Biochemist: A phenylalanine on a target loop, surrounded by binder helices, marks this site on large ribosomal subunit protein mL53 from jawed vertebrates.

The target sequence is: MAAGRRVALRAVRDVTVRFCPFDGNVRSVREFLAAIGTEKARLTNSNCQIVADVRHDTSEPVVNVTFNDGEKLTMKGTNLTFKELISFFSERCAMKGDPQAQETMVSK

The starting 71-residue minibinder is: LKIKDKENPTMFKTFLASLKMIHKFEDSVAGIKSKKERRRKLRKFIKFLVSFAKENGADELAEFFAQFLNN

Structure prediction before any mutation:
Amino acid sequence: MAAGRRVALRAVRDVTVRFCPFDGNVRSVREFLAAIGTEKARLTNSNCQIVADVRHDTSEPVVNVTFNDGEKLTMKGTNLTFKELISFFSERCAMKGDPQAQETMVSK
Amino acid sequence: LKIKDKENPTMFKTFLASLKMIHKFEDSVAGIKSKKERRRKLRKFIKFLVSFAKENGADELAEFFAQFLNN
Repeated sequence: MAAGRRVALRAVRDVTVRFCPFDGNVRSVREFLAAIGTEKARLTNSNCQIVADVRHDTSEPVVNVTFNDGEKLTMKGTNLTFKELISFFSERCAMKGDPQAQETMVSK
Repeated sequence: LKIKDKENPTMFKTFLASLKMIHKFEDSVAGIKSKKERRRKLRKFIKFLVSFAKENGADELAEFFAQFLNN
């Protein structure tokens, strides 16, 4: 599950990833942010804004996604692995008609 | 600190690069049992991140990293 895996953002209006970068429970959200923040991922949708909400405190890591249709997805990083974060995100994108989100899910 | 990829792409890219470095740092200290030694290495690493961010023109990010040097 290398950080270079391609991600599609066509259905996404914005993503906010909140975490403290040095906490012990944030590896999954760091990897998720790195995956969606690549130039390759951002080129799939130049209108999608990605926000890194970087904290100095011990706030729980959270991913907040707002899709183009106004639907919101909240994923709490403490309980989810990187693969689970990517899967939930890509499933929602695929439901909204993003064909590349189907490839990211690897159909399983 | 909020880093928005479209409003400050330089700081955003610098932060993503720093996340790769943090990932590698965590792997490098995973075998160290001493809390004192891990903290010492973490402080040195954070000073490196401060310098890295400054060299890349991401002064607000550098100031953010510096906050973790509680002296």

Structural biologist: The structures and effects on binding are a prediction model's presumably sensible guesses, not measurements. Each candidate makes two edits to the incumbent, the best binder so far.

Biochemist: Are N8Q and F45L favourable for binding? Loop residue N8 has no steady contact, and F45 in helix 2 grazes target F22.

Structural biologist: Favourable, by prediction, and both enter the incumbent. Q8 stays free and L45 still grazes target F22, so the contacts don't explain the gain.

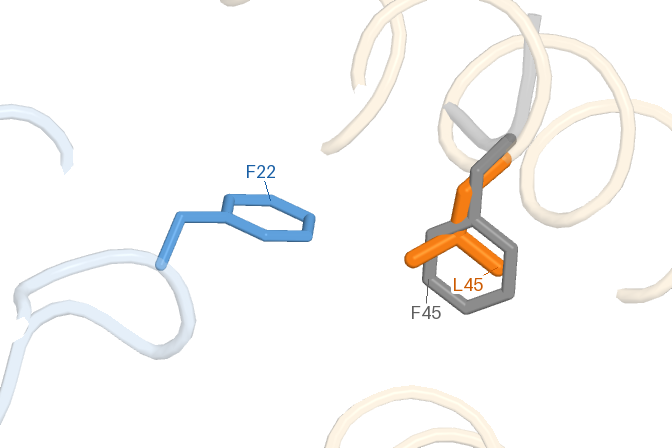
F45L is shown beside target F22, with the old side chain gray, the new one orange and the target blue. Throughout, dashed lines are the polar contacts of just the one model drawn; the description keeps to bonds found in a majority of the models.

Biochemist: How would I46M and F68T change the interaction? I46 in helix 2 rests on target F22, and F68 in helix 3 covers target C20, F22 and H56.

Structural biologist: They are predicted to weaken it. Both still reach target F22, and T68 hydrogen-bonds to target H56 but loses C20. A polar bond may not repay the ring's broad coverage.

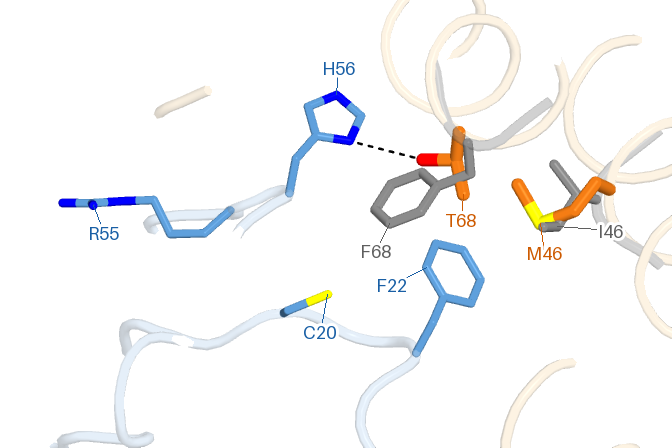
F68T and I46M are shown with target C20, F22, R55 and H56.

Biochemist: Is K2L with L19Y a favourable change? Strand residue K2 lies against target V51 and D53, and L19 in helix 1 against target F19 and R30.

Structural biologist: No, it is modelled as unfavourable. Those contacts persist and Y19 adds target A34, but binder H23 loses its hydrogen bond to target R27 and its contact with E31. Perhaps the bulkier tyrosine displaces the helix.

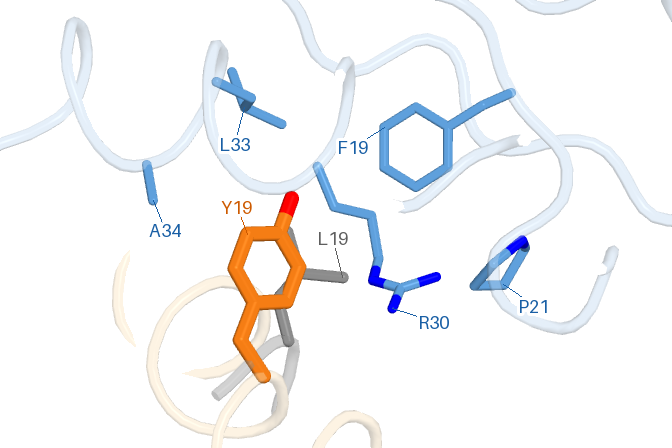
L19Y is shown with target F19, P21, R30, L33 and A34.

Biochemist: Do L1V and F15A make a tighter or looser binder? L1 pairs its backbone with target V54, while F15 in helix 1 touches target F19, L33, A52 and V54.

Structural biologist: Neither; predicted affinity roughly matches the incumbent, which stays. V1 keeps the backbone bond, while A15 has no steady contact. Binder F12 now reaches target A52, possibly compensating.

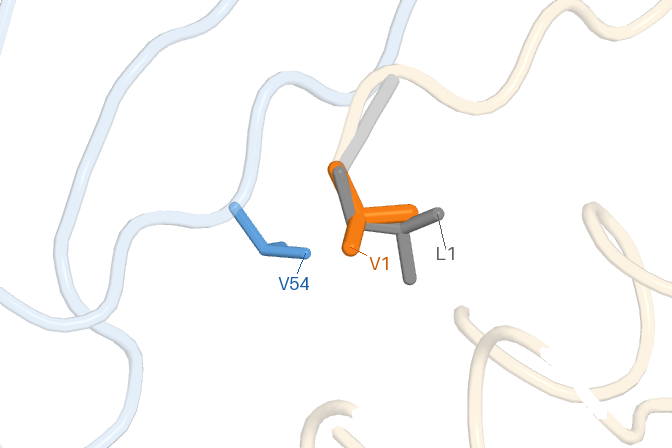
L1V is shown with target V54.

Biochemist: Is F15L with F64S an upgrade or a downgrade? F15 has that same hydrophobic patch, and F64 in helix 3 meets target P21, V54, R55 and H56.

Structural biologist: A sideways move in the model, so neither is kept. L15 retains target F19 and V54, and S64 hydrogen-bonds to target H56. Binder F68 picks up target P21, which may offset the lost ring.

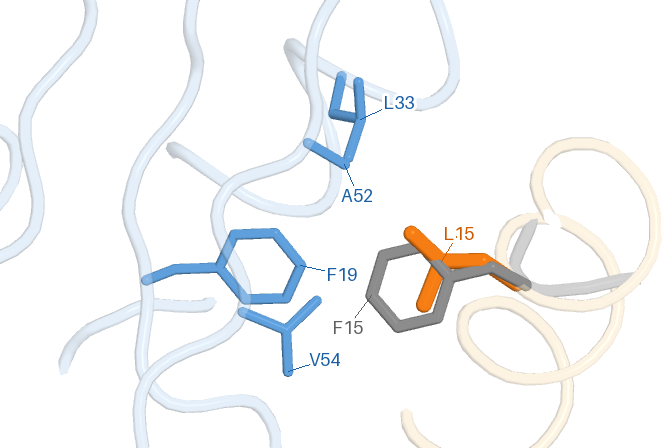
F15L is shown with target F19, L33, A52 and V54.

Biochemist: Would a candidate with F12V and F68H bind any differently? F12 in helix 1 sits on target L33, G37 and I50, and F68 on target C20, F22 and H56.

Structural biologist: Yes, it is expected to bind far more weakly. V12 has no steady contact, and H68 loses target C20. Glycine leaves room on a helix surface, and valine is probably too short to fill it.

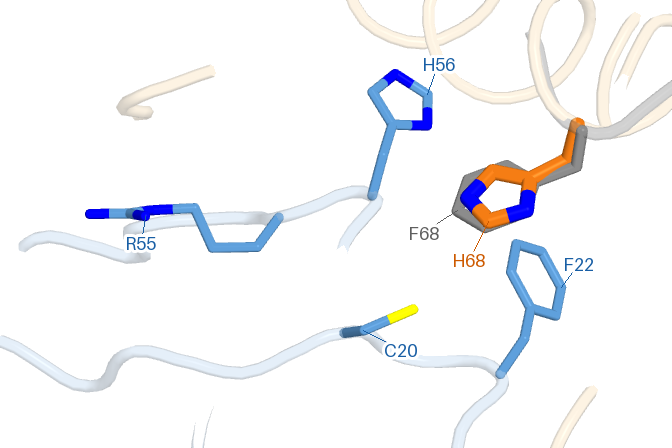
F68H is shown with target C20, F22, R55 and H56.

Biochemist: Are F12L and I22K favourable or unfavourable? F12 spans the patch around target G37, and I22 in helix 1 touches target F22 and R30.

Structural biologist: Strongly unfavourable, as computed. L12 keeps only target I50, while K22 retains target F22 but brings positive charge near target R30. Lost packing and repulsion could both contribute.

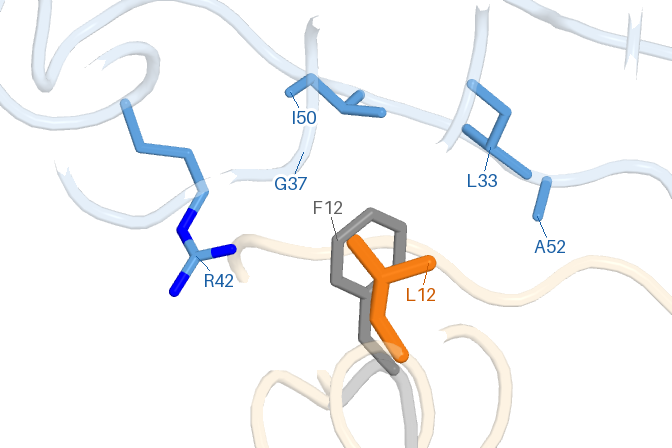
F12L is shown with target L33, G37, R42, I50 and A52.

Biochemist: What would K4N and N71D do to the interaction? Strand residue K4 leans on target Q49 and V51, and terminal N71 has no steady partner.

Structural biologist: They are predicted to strengthen it, and both join the incumbent. N4 keeps the same partners, while D71 and binder Q67 gain hydrogen bonds to target H56. Those bonds plausibly help, as carboxylates and amides suit histidine, though neither edit can be credited alone.

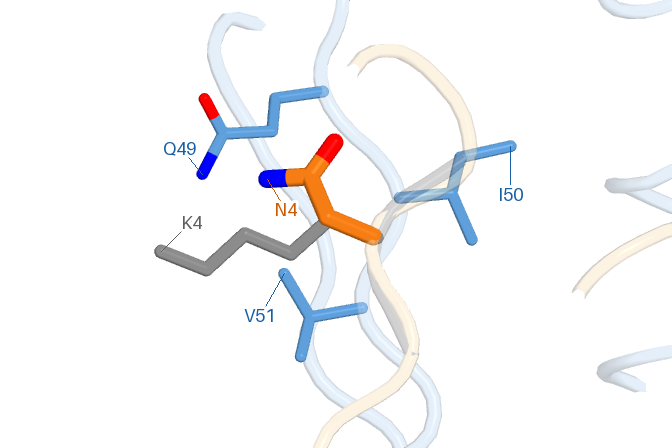
K4N is shown with target Q49, I50 and V51.

Biochemist: Would K6L with D27Y be favourable? Loop residue K6 hydrogen-bonds to the backbone of target S46 and C48, and D27 in helix 1 forms a salt bridge with target R27.

Structural biologist: No, the prediction is unfavourable. L6 rests on target Q49 instead, and Y27 only brushes target R27. Leucine's side chain cannot hydrogen-bond and tyrosine lacks the charge, which likely explains the decline.

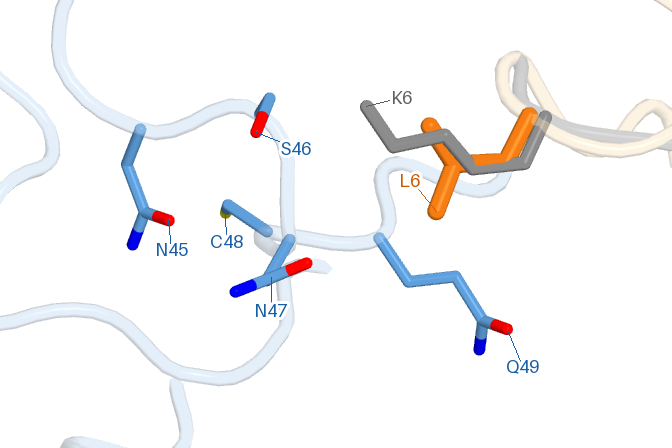
K6L is shown with target N45, S46, N47, C48 and Q49.

Biochemist: Is binding tighter or looser with L45V and L49F? In helix 2, L45 skims target F22 and L49 presses against it.

Structural biologist: Looser, in the model. V45 loses its slight contact, and F49 still meets target F22. The larger ring may fit less well, but the contacts offer little explanation.

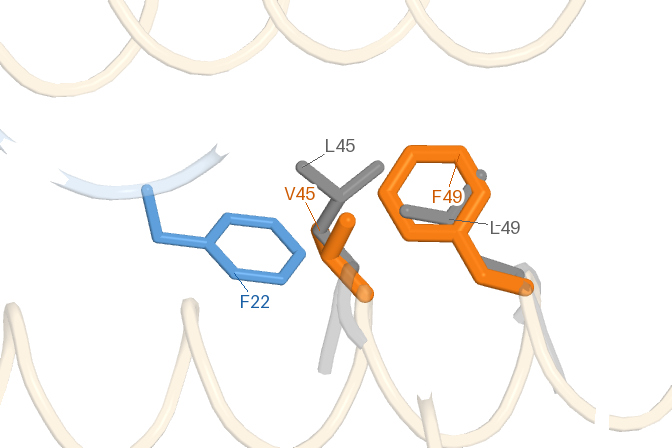
L49F and L45V are shown with target F22.

Biochemist: Are F12M and D71Y an upgrade or a downgrade? F12 covers target L33, G37 and I50, and D71 hydrogen-bonds to target H56.

Structural biologist: A large predicted downgrade. M12 touches target I50 and A52 but leaves the target helix, and Y71 lies against H56 without the bond. A flexible chain seems a poor substitute for a flat ring, though either edit could matter.

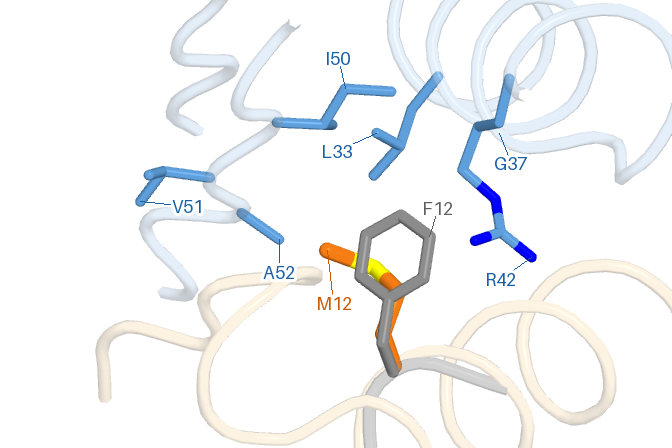
F12M is shown with target L33, G37, R42, I50, V51 and A52.

Biochemist: Would E26Y and F68I alter binding? E26 in helix 1 forms salt bridges with target R27 and R30, and F68 contacts target C20, F22 and H56.

Structural biologist: Yes, it is expected to weaken. Y26 trades both bridges for a hydrogen bond to the backbone of target F22, and I68 loses target C20. Charge pairing and ring coverage are probably both missed.

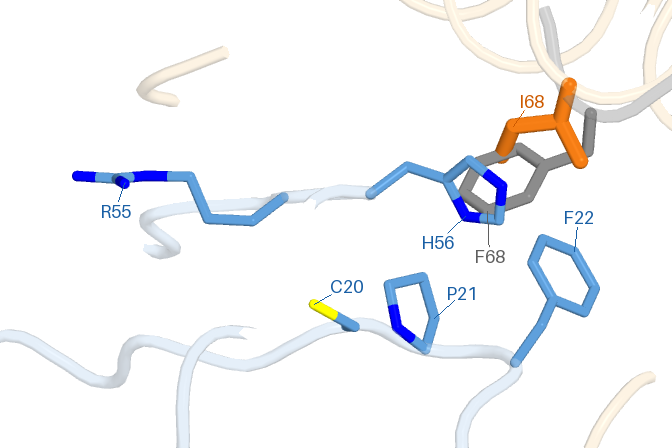
F68I is shown with target C20, P21, F22, R55 and H56.

Biochemist: Is F12A with D71Y favourable or unfavourable? Again, F12 lies over target L33, G37 and I50, and D71 bonds to target H56.

Structural biologist: Very unfavourable, by prediction. A12 holds no steady contact, and Y71 merely brushes target D23, H56, D57 and T58. Alanine presumably leaves the hydrophobic patch uncovered.

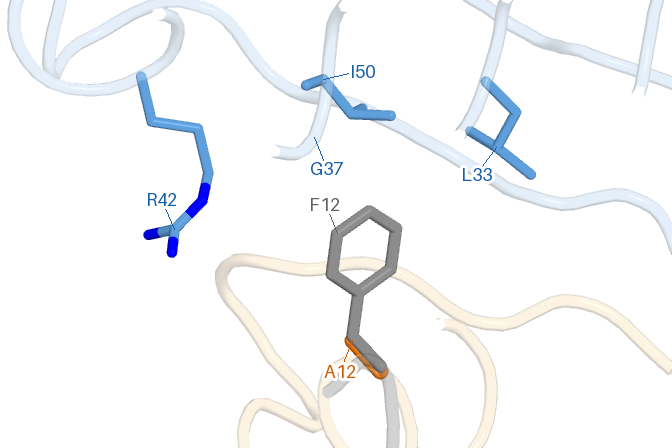
F12A is shown with target L33, G37, R42 and I50.

Biochemist: How would F12L and I22Y affect the interaction? F12 occupies that patch, and I22 meets target F22 and R30.

Structural biologist: They are computed to weaken it greatly. Y22 keeps both partners and adds a hydrogen bond to the backbone of target F22, but L12 only grazes target A52. The extra bond apparently cannot replace the lost packing.

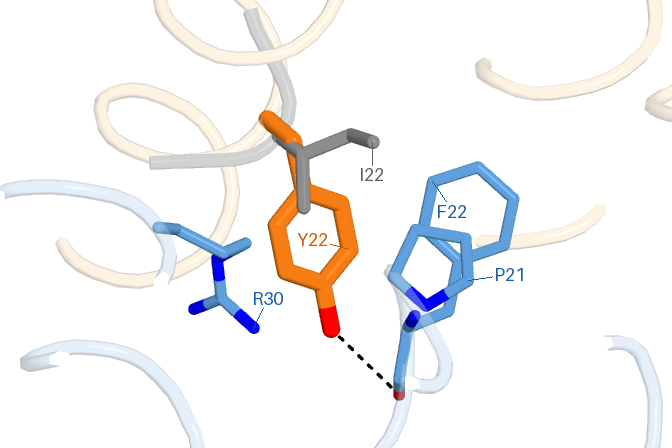
I22Y is shown with target P21, F22 and R30.

Biochemist: Is I3F with H23W a favourable change? Strand residue I3 pairs backbones with target A52 and touches V54; H23 in helix 1 hydrogen-bonds to target R27 and touches E31.

Structural biologist: No, it is modelled as unfavourable. F3 preserves the pairing, but W23 keeps only target E31, and binder D27 loses its bridge to target R27. Tryptophan may disrupt that polar cluster.

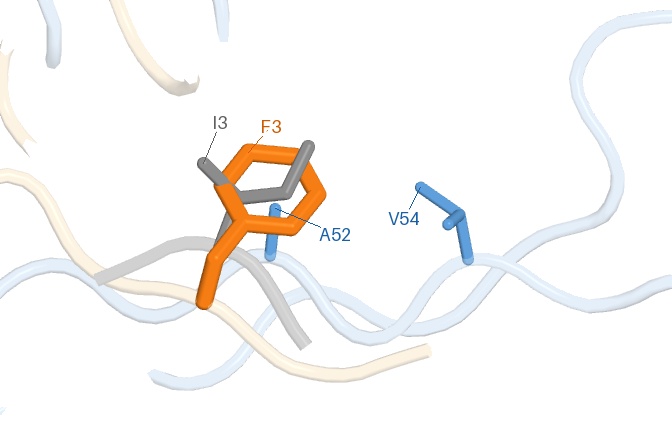
I3F is shown with target A52 and V54.

Biochemist: Do N4L and D71Q tighten or loosen binding? N4 contacts target Q49 and V51, and D71 bonds to target H56.

Structural biologist: They are predicted to loosen it. L4 keeps both partners, but Q71 hardly reaches target H56, and binder Q67 loses its hydrogen bond there too. That suggests a role for the aspartate without isolating it.

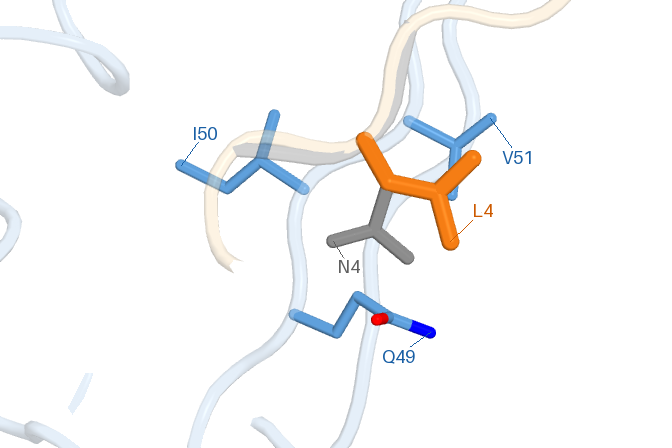
N4L is shown with target Q49, I50 and V51.

Biochemist: Is I22W with D71S an upgrade or a downgrade? I22 sits against target F22 and R30, and D71 bonds to target H56.

Structural biologist: A steep downgrade, as modelled. W22 adds target P21, but binder L42 loses target F22 and binder D27 its salt bridge, perhaps through crowding. S71 has no steady contact, and binder Q67 loses its bond to target H56.

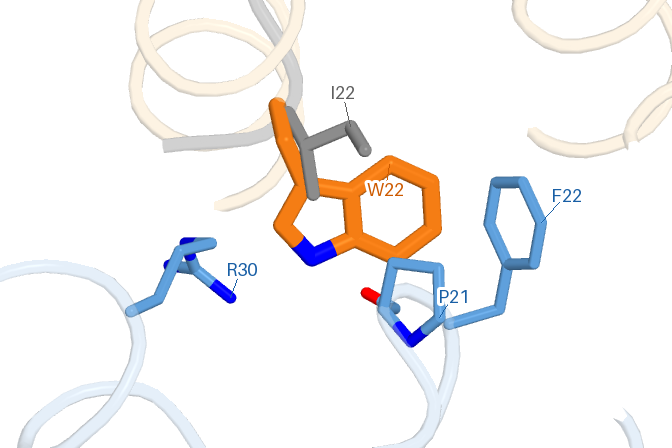
I22W is shown with target P21, F22 and R30.

Biochemist: Would a candidate with I3Q and E26Y bind differently? I3 pairs with target A52 and touches V54, while E26 bridges target R27 and R30.

Structural biologist: Yes, far more weakly, by prediction. Q3 loses even the backbone pairing, and Y26 again swaps its bridges for a bond to the backbone of target F22. Loosening two separate anchors probably compounds the damage.

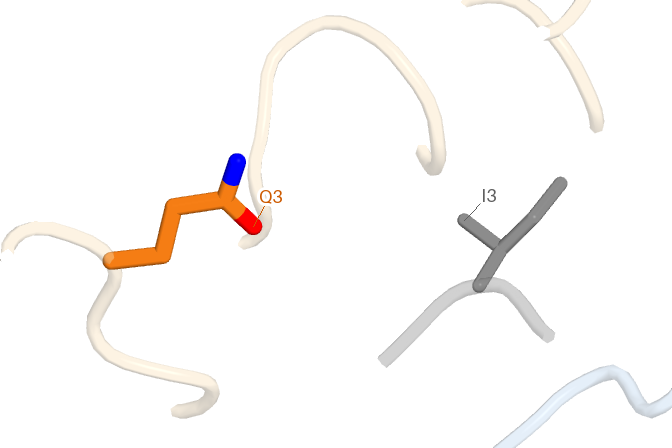
I3Q is shown with the old binder laid onto the new pose and no target residue close enough to draw.

Biochemist: Which design is best overall?

Structural biologist: The incumbent with K4N, N8Q, F45L and N71D, predicted to bind far better than the start through a confidently modelled interface.

Its sequence is: LKINDKEQPTMFKTFLASLKMIHKFEDSVAGIKSKKERRRKLRKLIKFLVSFAKENGADELAEFFAQFLND

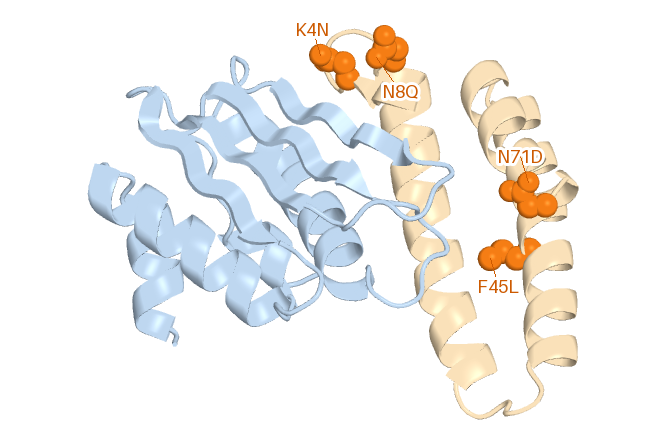
The final complex is shown with the target pale blue, the binder pale orange and the side chains that differ from the start as orange spheres.

Biochemist: What does this target want from a binder?

Structural biologist: The edits come in pairs, so individual roles are inferences. Most consistently, the predictions favour phenylalanine at binder position 12, over target L33, G37 and I50; every candidate with valine, leucine, methionine or alanine there fares far worse. They also favour backbone pairing along target I50, A52 and V54, with isoleucine at binder position 3.

Around target F22, they favour aliphatic side chains at binder positions 22, 46 and 49, and phenylalanine at 68. Among polar contacts, they favour binder H23, E26 and D27 facing the target's arginines, binder K6 reaching the target loop's backbone, and binder Q67 and D71 bonding to target H56.

Binder positions 1, 15 and 64 appear tolerant of smaller side chains, so extensive contact need not mean importance. The predictions argue against added bulk at binder positions 19, 22, 23 and 49, positive charge beside target R30, and trading the acidic anchors for aromatic rings.